# Fitting a nanobody to a mixed polar and hydrophobic site

The chemical problem at this site is that leucines and other greasy residues lie among aspartates, an arginine and a strand with backbone groups available for hydrogen bonding. A binder has to cover the hydrocarbon while giving partners to any polar groups it takes away from water. The target is a polymerase beta nucleotidyltransferase domain-containing protein from Pseudomonadota, and the binder is a 117-residue nanobody.

Target sequence: MKLQDKELALVQKILSEIVPHCEVWAFGSRVKGNPKPFSDLDLALVDNKPIPLDTRASLAEAFSESDLPWKVDLVDWHSISPEFQKIIRASYEVIQTPASSKPSR

Starting nanobody: EVQLVESGGGLVQPGGSLTLSCAASGFTISDYYMAWYRQAPGKKRELVAYIITGGSTYYMKSVKGRFTISRDNAKNSVYLQMNSLRAEDTAVYYCAASPPSRVTVYWGQGTLVTVSS

The predicted pose of the binder on its target:
């Protein structure tokens, strides 16, 4: 995945604070392509149900207020088309696993 | 261009009623989650009610039974009927819209509701 370590760490921090129980996949040009310096970071929020509206609002605000030099495009895996799901499944990288898989079990 | 314009706010006495309206342009409201949020001075913005694409609704506990969210697809508009108003309902009310497939939220400018004797 093609971005700076500190940029990835900021993205992961925001995701873990707002959607700690969600698996998150990176896809698009930063995973498979040749990204330009200001290319968006494409993320899929993978869950069994649609991401709740309050959670959507919190994520949008947090990324909008961040100092990242490019935009983060978030898609809701549950709500995108099967065709788009197939495209993402062909080339992705896991950047967050659900918190429920953590050692407290 | 997505635009949301709220109207219908004003001053009302406790126990009174108001209807808020949200006129949407740049998208079809039946394709989006549509919501009302409110923000009282010094407090965090909170979700009041929403309606999903299929028409199912949600209400926060303190307004359930008093407020009704509805939509008119022909006018591309969303409404919040507010009955039995209390002083604690005083806030700026915001219309919000979110496409199901993308994690983004569009906001209106807000309309002030004041519930006071």
């Amino acid at each position: 995945m093609k971005l700076q370590d500190k940029e990835l760490a900021l993205v992961q921090k925001i995701l873990s604070e707002i959607v700690p129980h969600c698996e998150v996949w990176a896809f698009g040009s930063r995973v498979k392509g040749n990204p330009k310096p200001f290319s968006d970071l494409d993320l899929a929020l993978v869950d069994n149900k649609p991401i709740p509206l309050d959670t959507r609002a919190s994520l949008a605000e947090a990324f909008s207020e961040s100092d990242l030099p490019w935009k983060v495009d978030l898609v809701d895996w549950h709500s995108i088309s099967p065709e788009f799901q197939k495209i993402i499944r062909a080339s992705y990288e896991v950047i967050q696993t659900p918190a429920s898989s953590k050692p407290s079990r | 261009e997505v635009q949301l314009v709220e109207s219908g706010g004003g001053l009302v006495q406790p126990g009174g009623s108001l209807t808020l309206s949200c006129a949407a342009s740049g998208f079809t409201i039946s394709d989006y989650y549509m919501a009302w949020y409110r923000q009282a001075p010094g407090k965090k913005r909170e979700l009041v009610a929403y309606i999903i694409t299929g028409g199912s609704t949600y209400y926060m506990k303190s307004v359930k039974g008093r407020f009704t969210i509805s939509r008119d697809n022909a006018k591309n508009s969303v409404y919040l009927q507010m009955n039995s108003l209390r002083a604690e309902d005083t806030a700026v009310y915001y219309c919000a819209a979110s496409p199901p497939s993308r994690v983004t939220v569009y906001w209106g400018q807000g309309t002030l509701v004041t519930v006071s004797s």

All structures and effects described here come from computation, with none measured in an experiment. Residues are numbered sequentially along each chain, not by an antibody convention.

At the start, the binder's CDR3 loop lies against target Arg56 and pairs with the backbone of target Leu74 and Asp76. Binder Tyr50 rests on target Leu53, while framework residues Tyr37 and Leu47 meet target Asp54. Each design mutates the baseline, the best nanobody so far, and is compared with it.

## 1. Serine in place of Tyr58

Binder Tyr58, in CDR2, has no lasting contact with the target. What does removing its ring do?

Predicted binding is improved, and Ser58 joins the baseline. Serine makes no steady contact either, so the contacts do not explain the gain.

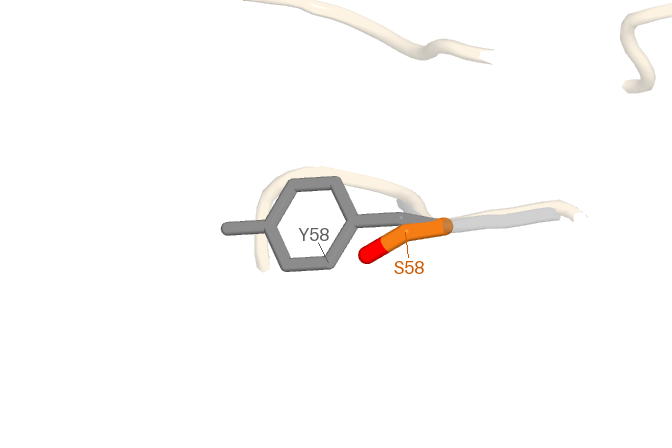
Serine (orange) in place of Tyr58 (gray), with no target residue (blue in close-ups) near enough to draw. Here and below, any dashes link polar atoms that lie close in one sampled model; the discussion ignores those that don't recur across predictions.

## 2. Phenylalanine in place of Val103

In CDR3, Val103 nestles among target Leu45, Arg56, Leu59, Leu74 and Asp76, and its backbone hydrogen-bonds to that of Leu74. How does a larger hydrophobic group fare here?

Predicted affinity decreases sharply, and no reliable complex emerges. The ring is probably too big for the pocket.

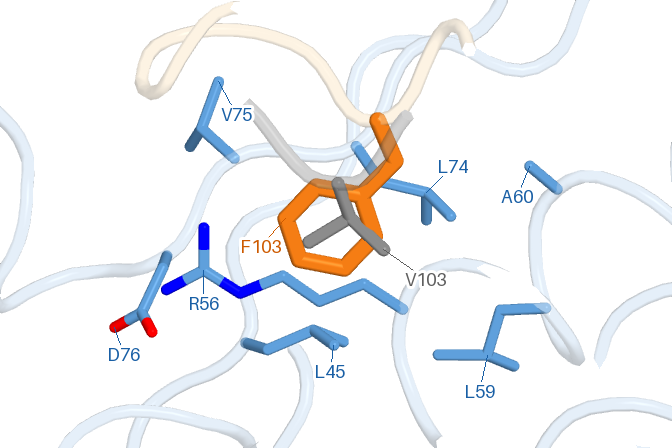
Phenylalanine in place of Val103, among target Leu45, Arg56, Leu59 and Leu74.

## 3. Aspartate in place of Pro99

The backbone of CDR3's Pro99 hydrogen-bonds to target Arg56. What follows from putting an acid here?

This design is predicted to bind far more weakly and cannot be placed with confidence. Proline restricts the backbone, so its loss may let the loop slip out of shape.

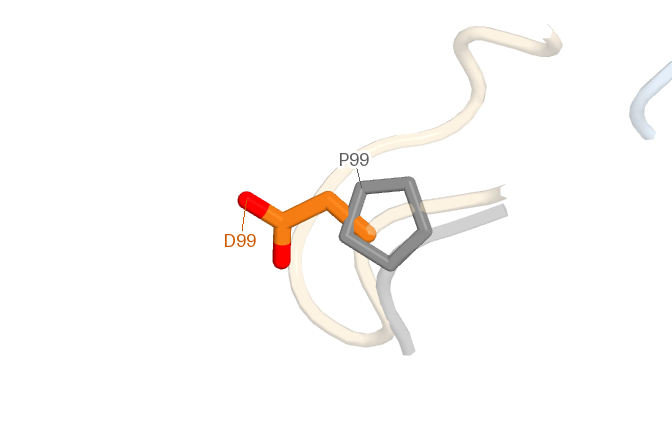
Aspartate in place of Pro99, with no target residue close enough to show.

## 4. Aspartate in place of Tyr33, isoleucine in place of Val103

Tyr33 of CDR1 leans on target Arg56, while binder Val103 fills the leucine-lined pocket. What comes of adding a charge at one and a carbon at the other?

Predicted binding is reduced. Asp33 forms a salt bridge with target Arg56, Ile103 stays in the pocket, and binder Ser101 now touches target Ser79. However, Arg56 loses its bonds to the backbone of binder Pro100 and Arg102 and its packing with binder Val105, which may outweigh the salt bridge.

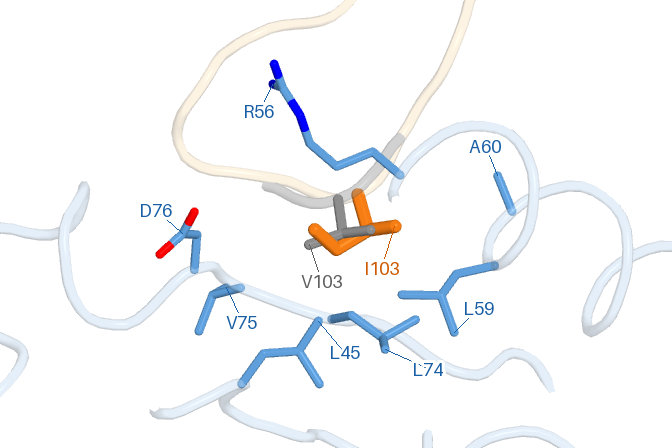
Isoleucine in place of Val103, beside target Leu45, Arg56, Leu59 and Leu74.

## 5. Tryptophan in place of Tyr32, aspartate in place of Ile52

Neither Tyr32 in CDR1 nor Ile52 in CDR2 consistently touches the target. Does changing them matter?

The design is predicted to bind more tightly, and both mutations join Ser58 in the baseline. Neither new residue makes a steady contact, leaving the cause and each mutation's share unknown.

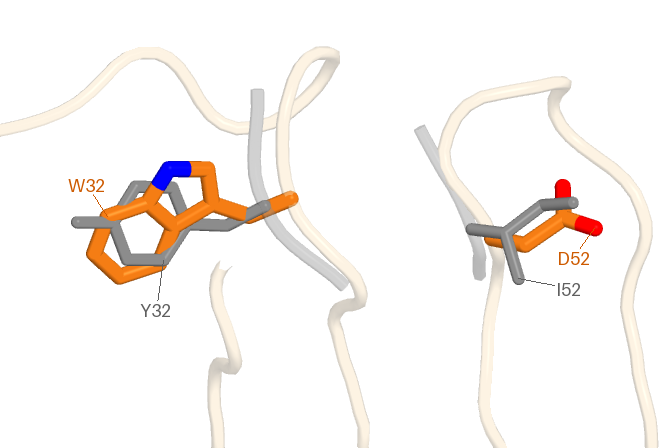
Tryptophan in place of Tyr32 and aspartate in place of Ile52, with no target residue in drawing range.

## 6. Arginine in place of Tyr50, aspartate in place of Ser98

Tyr50 of CDR2 covers target Leu53, and Ser98 of CDR3 hydrogen-bonds to target Arg56. How does the interface respond to charges here?

Predicted affinity decreases greatly, with no dependable arrangement of the partners. Arginine may cover leucine poorly, or aspartate may not fit serine's space; the pair cannot separate these effects.

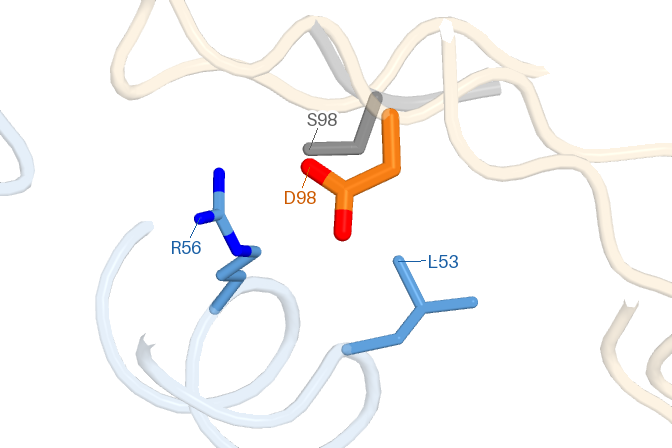
Aspartate in place of Ser98, laid onto the earlier design's pose near target Leu53 and Arg56.

## 7. Tyrosine in place of both Ser101 and Arg102

In CDR3, Ser101 pairs backbones with target Asp76 and touches target Ile80, while Arg102's backbone bonds to target Arg56. What do two rings change?

Predicted binding is reduced. Those contacts persist, Tyr102 adds packing against target Val75, and binder Tyr33 reaches target Leu53, so the contacts give no reason for the decline.

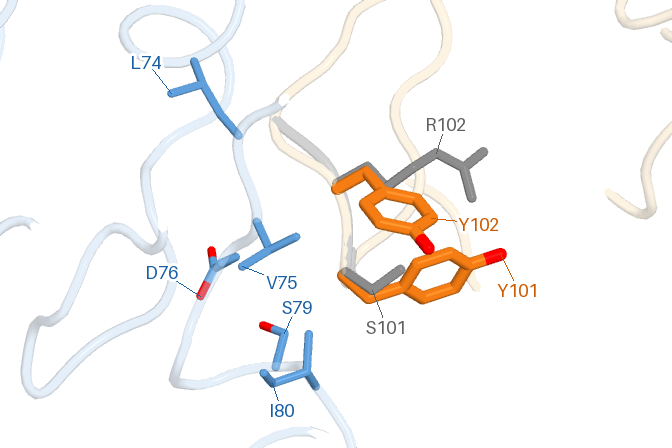
Tyrosines in place of Ser101 and Arg102, near target Val75, Asp76 and Ile80.

## 8. Tyrosine in place of Val103

Binder Val103 sits against target Leu45, Leu59 and Leu74. How does a ring with a polar tip compare?

It is predicted to bind much more weakly, and its placement is uncertain. Tyrosine probably shares phenylalanine's excess bulk and adds a hydroxyl that is costly to bury.

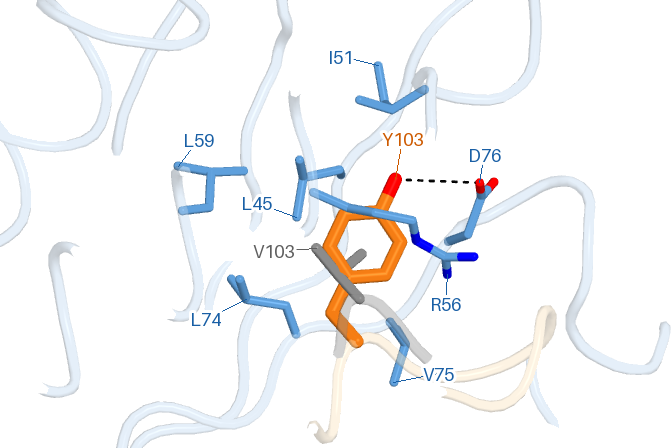
Tyrosine in place of Val103, among target Leu45, Ile51, Leu59 and Leu74.

## 9. Isoleucine in place of Ala35

Ala35 of CDR1 only grazes target Leu53. What happens when its side chain grows?

Predicted affinity decreases steeply. Ile35 does press against Leu53, as binder Tyr33 and Leu47 now do, but Tyr33 leaves target Arg56. The added bulk may be pushing its neighbours into a poorer arrangement.

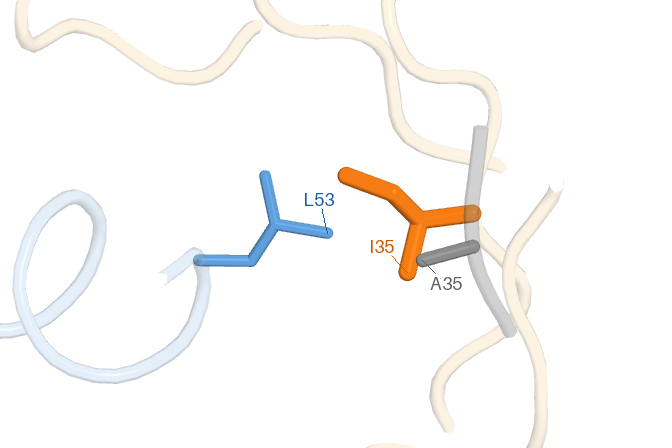
Isoleucine in place of Ala35, next to target Leu53.

## 10. Leucine in place of Ser101

Binder Ser101 lies against target Ile80 and bonds to the backbone of target Asp76. How does a greasy side chain do beside that isoleucine?

The design is predicted to bind more weakly. Both contacts survive, so they do not account for the loss. As design 7 also hints, this position may prefer something small and polar.

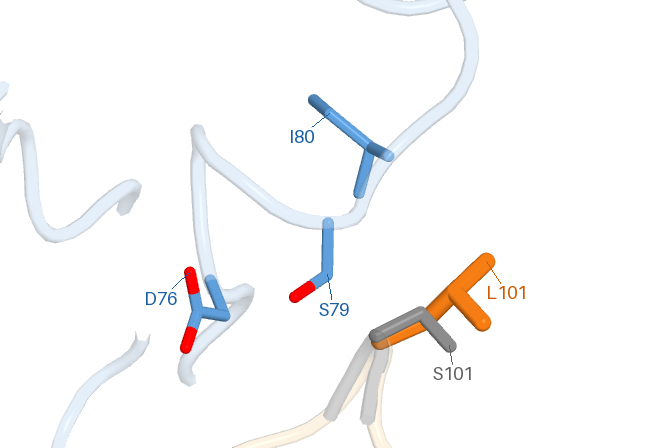
Leucine in place of Ser101, near target Asp76, Ser79 and Ile80.

## 11. Phenylalanine in place of Tyr50, lysine in place of Val103

Binder Tyr50 rests on target Leu53, and binder Val103 occupies the pocket. What results from removing a hydroxyl and adding a positive charge?

Predicted binding is greatly reduced, and no convincing complex forms. Burying lysine among leucines is the likelier cause, although Phe50 is not tested alone.

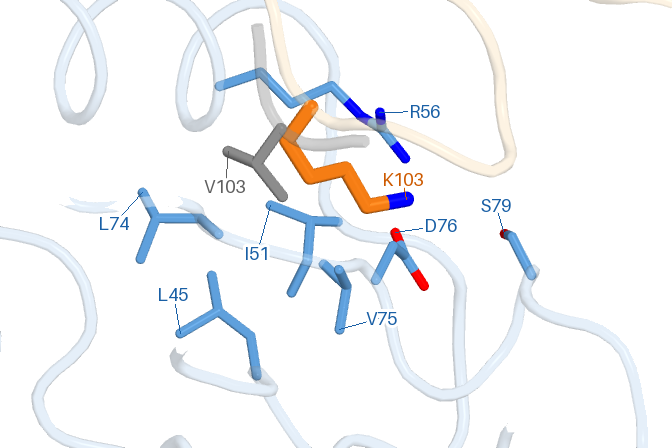
Lysine in place of Val103, overlaid on the earlier design's pose with target Leu45, Arg56, Leu74 and Asp76.

## 12. Threonine in place of Tyr50, methionine in place of Ser98

These binder positions meet target Leu53 and Arg56, respectively. What if the first shrinks while the second grows?

Predicted affinity decreases by a wide margin, leaving the binding geometry unresolved. Threonine may uncover the leucine, methionine may crowd the arginine, or both.

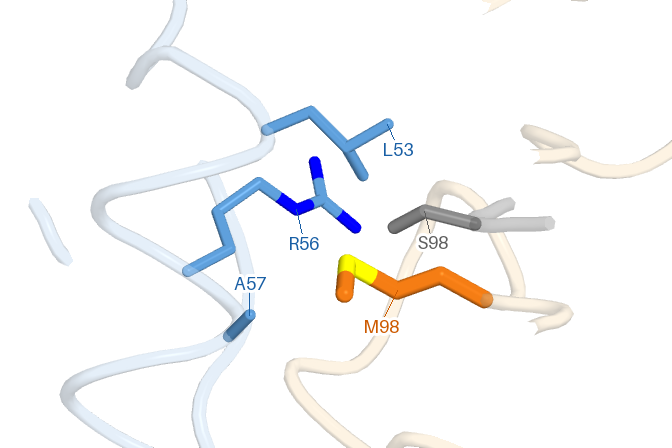
Methionine in place of Ser98, beside target Leu53, Arg56 and Ala57.

## 13. Tyrosine in place of Ser98

Binder Ser98 hydrogen-bonds to target Arg56, and tyrosine also carries a hydroxyl. Are the two interchangeable?

The tyrosine design is predicted to bind far more weakly, with no trustworthy placement. Its hydroxyl sits at the end of a large ring, for which there is probably no room.

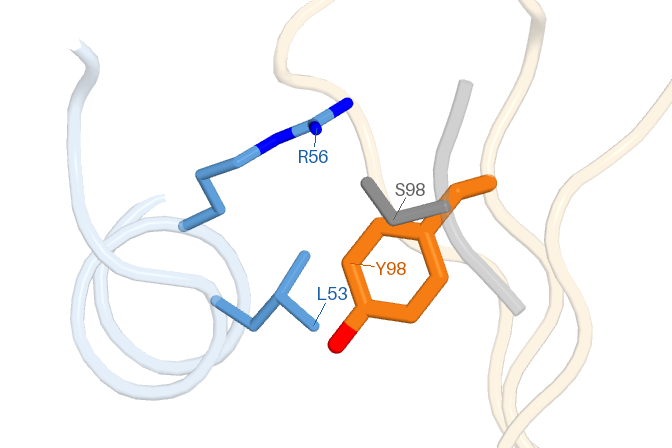
Tyrosine in place of Ser98, beside target Leu53 and Arg56.

## 14. Leucine in place of Val103

Binder Val103 touches target Leu45, Leu59 and Leu74, among others. How does a slightly longer aliphatic chain fare?

Predicted binding is reduced. Leu103 keeps the backbone bond to target Leu74 and reaches target Ile51 and Val75, but loses Leu59. Branching farther from the backbone may match the pocket less well.

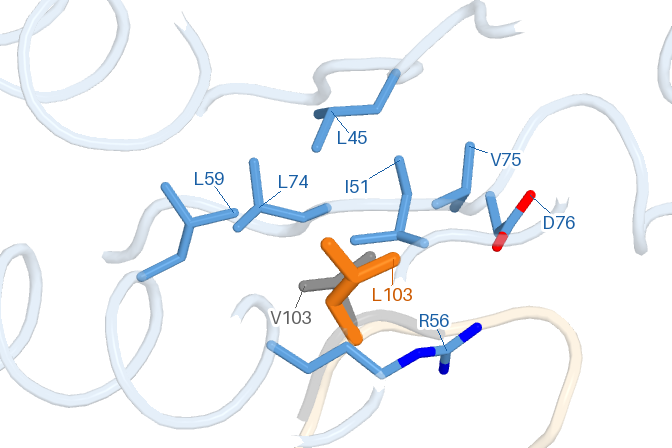
Leucine in place of Val103, among target Ile51, Leu59, Leu74 and Val75.

## 15. Isoleucine in place of Val103

Like the binder's valine in the leucine-lined pocket, isoleucine branches at its beta carbon. What does this mutation do alone?

Predicted binding is essentially unchanged, and the baseline keeps valine. Ile103 retains valine's contacts and adds target Ile51, suggesting that beta branching suits the pocket. Binder Tyr33 gains target Leu53, while binder Ser98 loses its bond to target Arg56. The result points to Asp33 as the liability in design 4, though that baseline differs.

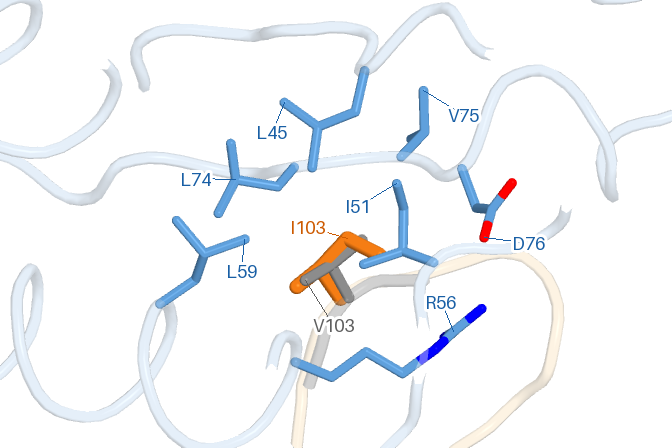
Isoleucine in place of Val103, among target Leu45, Ile51, Leu59 and Leu74.

## 16. Glutamate in place of Ala35, histidine in place of Val103

Binder Ala35 brushes target Leu53, and binder Val103 sits among the pocket's leucines. What is the effect of polar groups at both?

Predicted affinity decreases markedly, and the model finds no secure fit. Each mutation brings bulk and polarity to a hydrophobic spot, so either could be responsible.

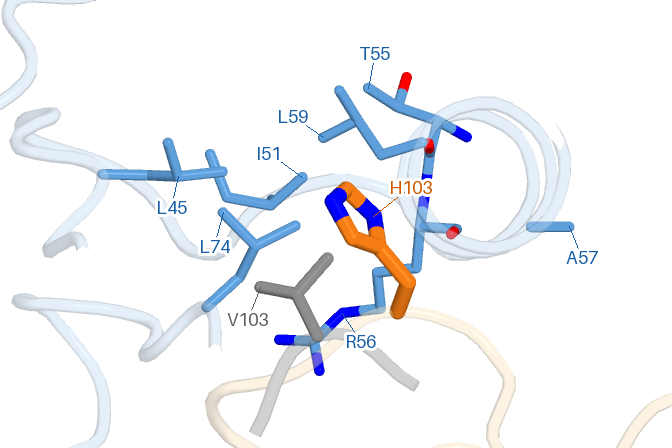
Histidine in place of Val103, laid onto the earlier design's pose with target Leu45, Arg56, Leu59 and Leu74.

## 17. Alanine in place of Pro99

Binder Pro99 engages target Arg56 through its backbone. Can a small, neutral residue stand in?

Predicted binding is greatly reduced, even though Ala99 keeps that hydrogen bond. Together with design 3, this suggests that proline's ring holds CDR3 in a useful shape.

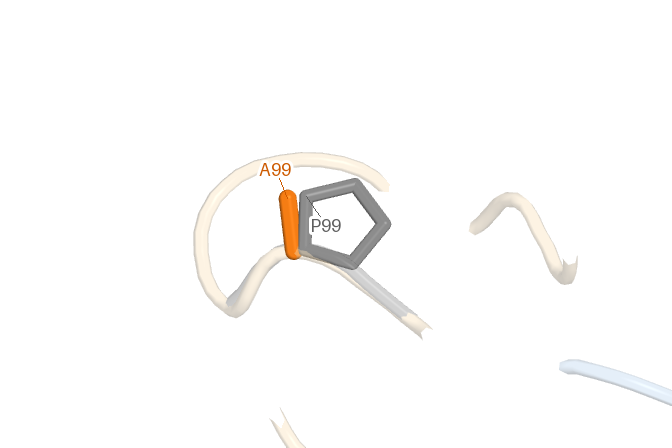
Alanine in place of Pro99, with no target residue near enough to appear.

## 18. Phenylalanine in place of Val103

Binder Val103 has the same pocket contacts as before design 2, but the baseline now carries Trp32 and Asp52. Does the background alter the answer?

Again the design is predicted to bind far more weakly and has no reliable placement. The apparent size limit seems to belong to the pocket itself.

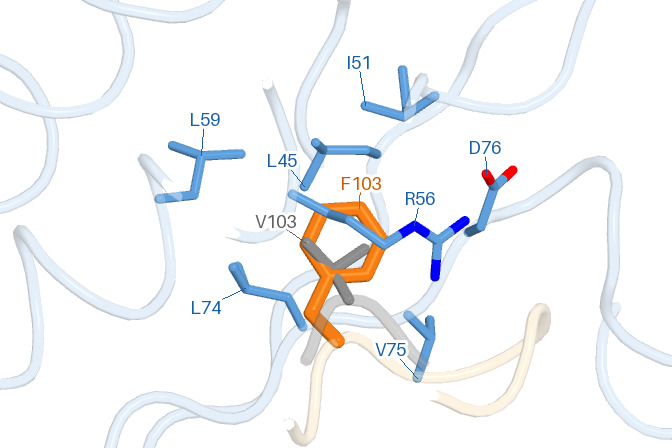
Phenylalanine in place of Val103, among target Leu45, Ile51, Leu59 and Leu74.

## 19. Arginine in place of Tyr33, serine in place of Arg102

Binder Tyr33 lies against target Arg56, and binder Arg102 bonds to it through the backbone. What does relocating the positive charge do?

Predicted affinity decreases sharply, with no well-defined complex. Arg33 may repel the target's arginine, but a contribution from Ser102 cannot be excluded.

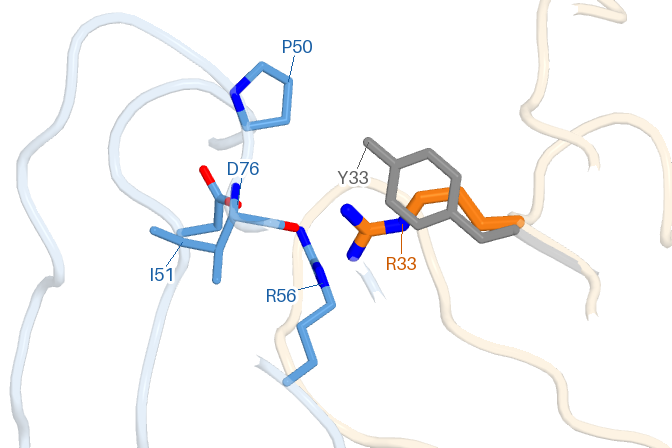
Arginine in place of Tyr33, overlaid on the earlier design's pose near target Pro50, Ile51, Arg56 and Asp76.

## What the predictions favor

The best overall is design 5, with tryptophan in place of Tyr32, aspartate in place of Ile52 and serine in place of Tyr58. It is predicted to bind much more tightly than the start, although none of these residues steadily touches the target. Its interface is modelled with moderate confidence.

Final nanobody: EVQLVESGGGLVQPGGSLTLSCAASGFTISDWYMAWYRQAPGKKRELVAYIDTGGSTSYMKSVKGRFTISRDNAKNSVYLQMNSLRAEDTAVYYCAASPPSRVTVYWGQGTLVTVSS

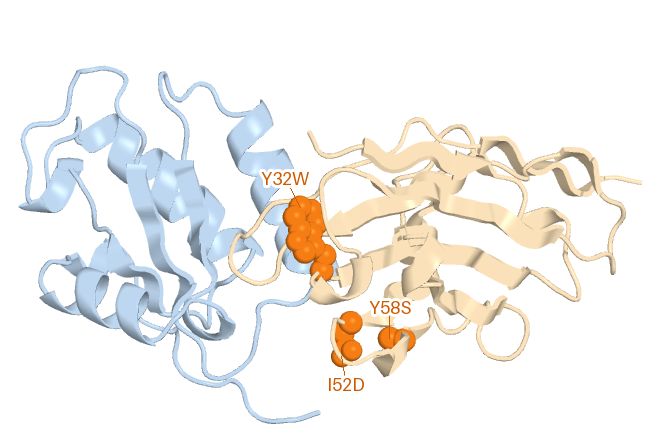
The final complex, with the target pale blue, the binder pale orange and the mutated side chains Trp32, Asp52 and Ser58 as orange spheres.

CDR3 carries most of the interface. The predictions favor a compact, beta-branched hydrophobic residue at binder position 103, valine or isoleucine, with the backbones of positions 101 and 103 paired to target Asp76 and Leu74. They also favor proline at 99 and small serines at 98 and 101, in a loop that offers its backbone to target Arg56 while binder Tyr33 and Val105 lie against that arginine.

Around target Leu53 and Asp54, the favored binder keeps a small Ala35 and the ring of Tyr50, along with Tyr37 and Leu47, which are never varied. The changes to avoid are rings at 103, bulk at 35, 98 or 101, and loss of Pro99. Charges facing the pocket or Arg56 also look unfavorable, though that evidence comes from paired mutations.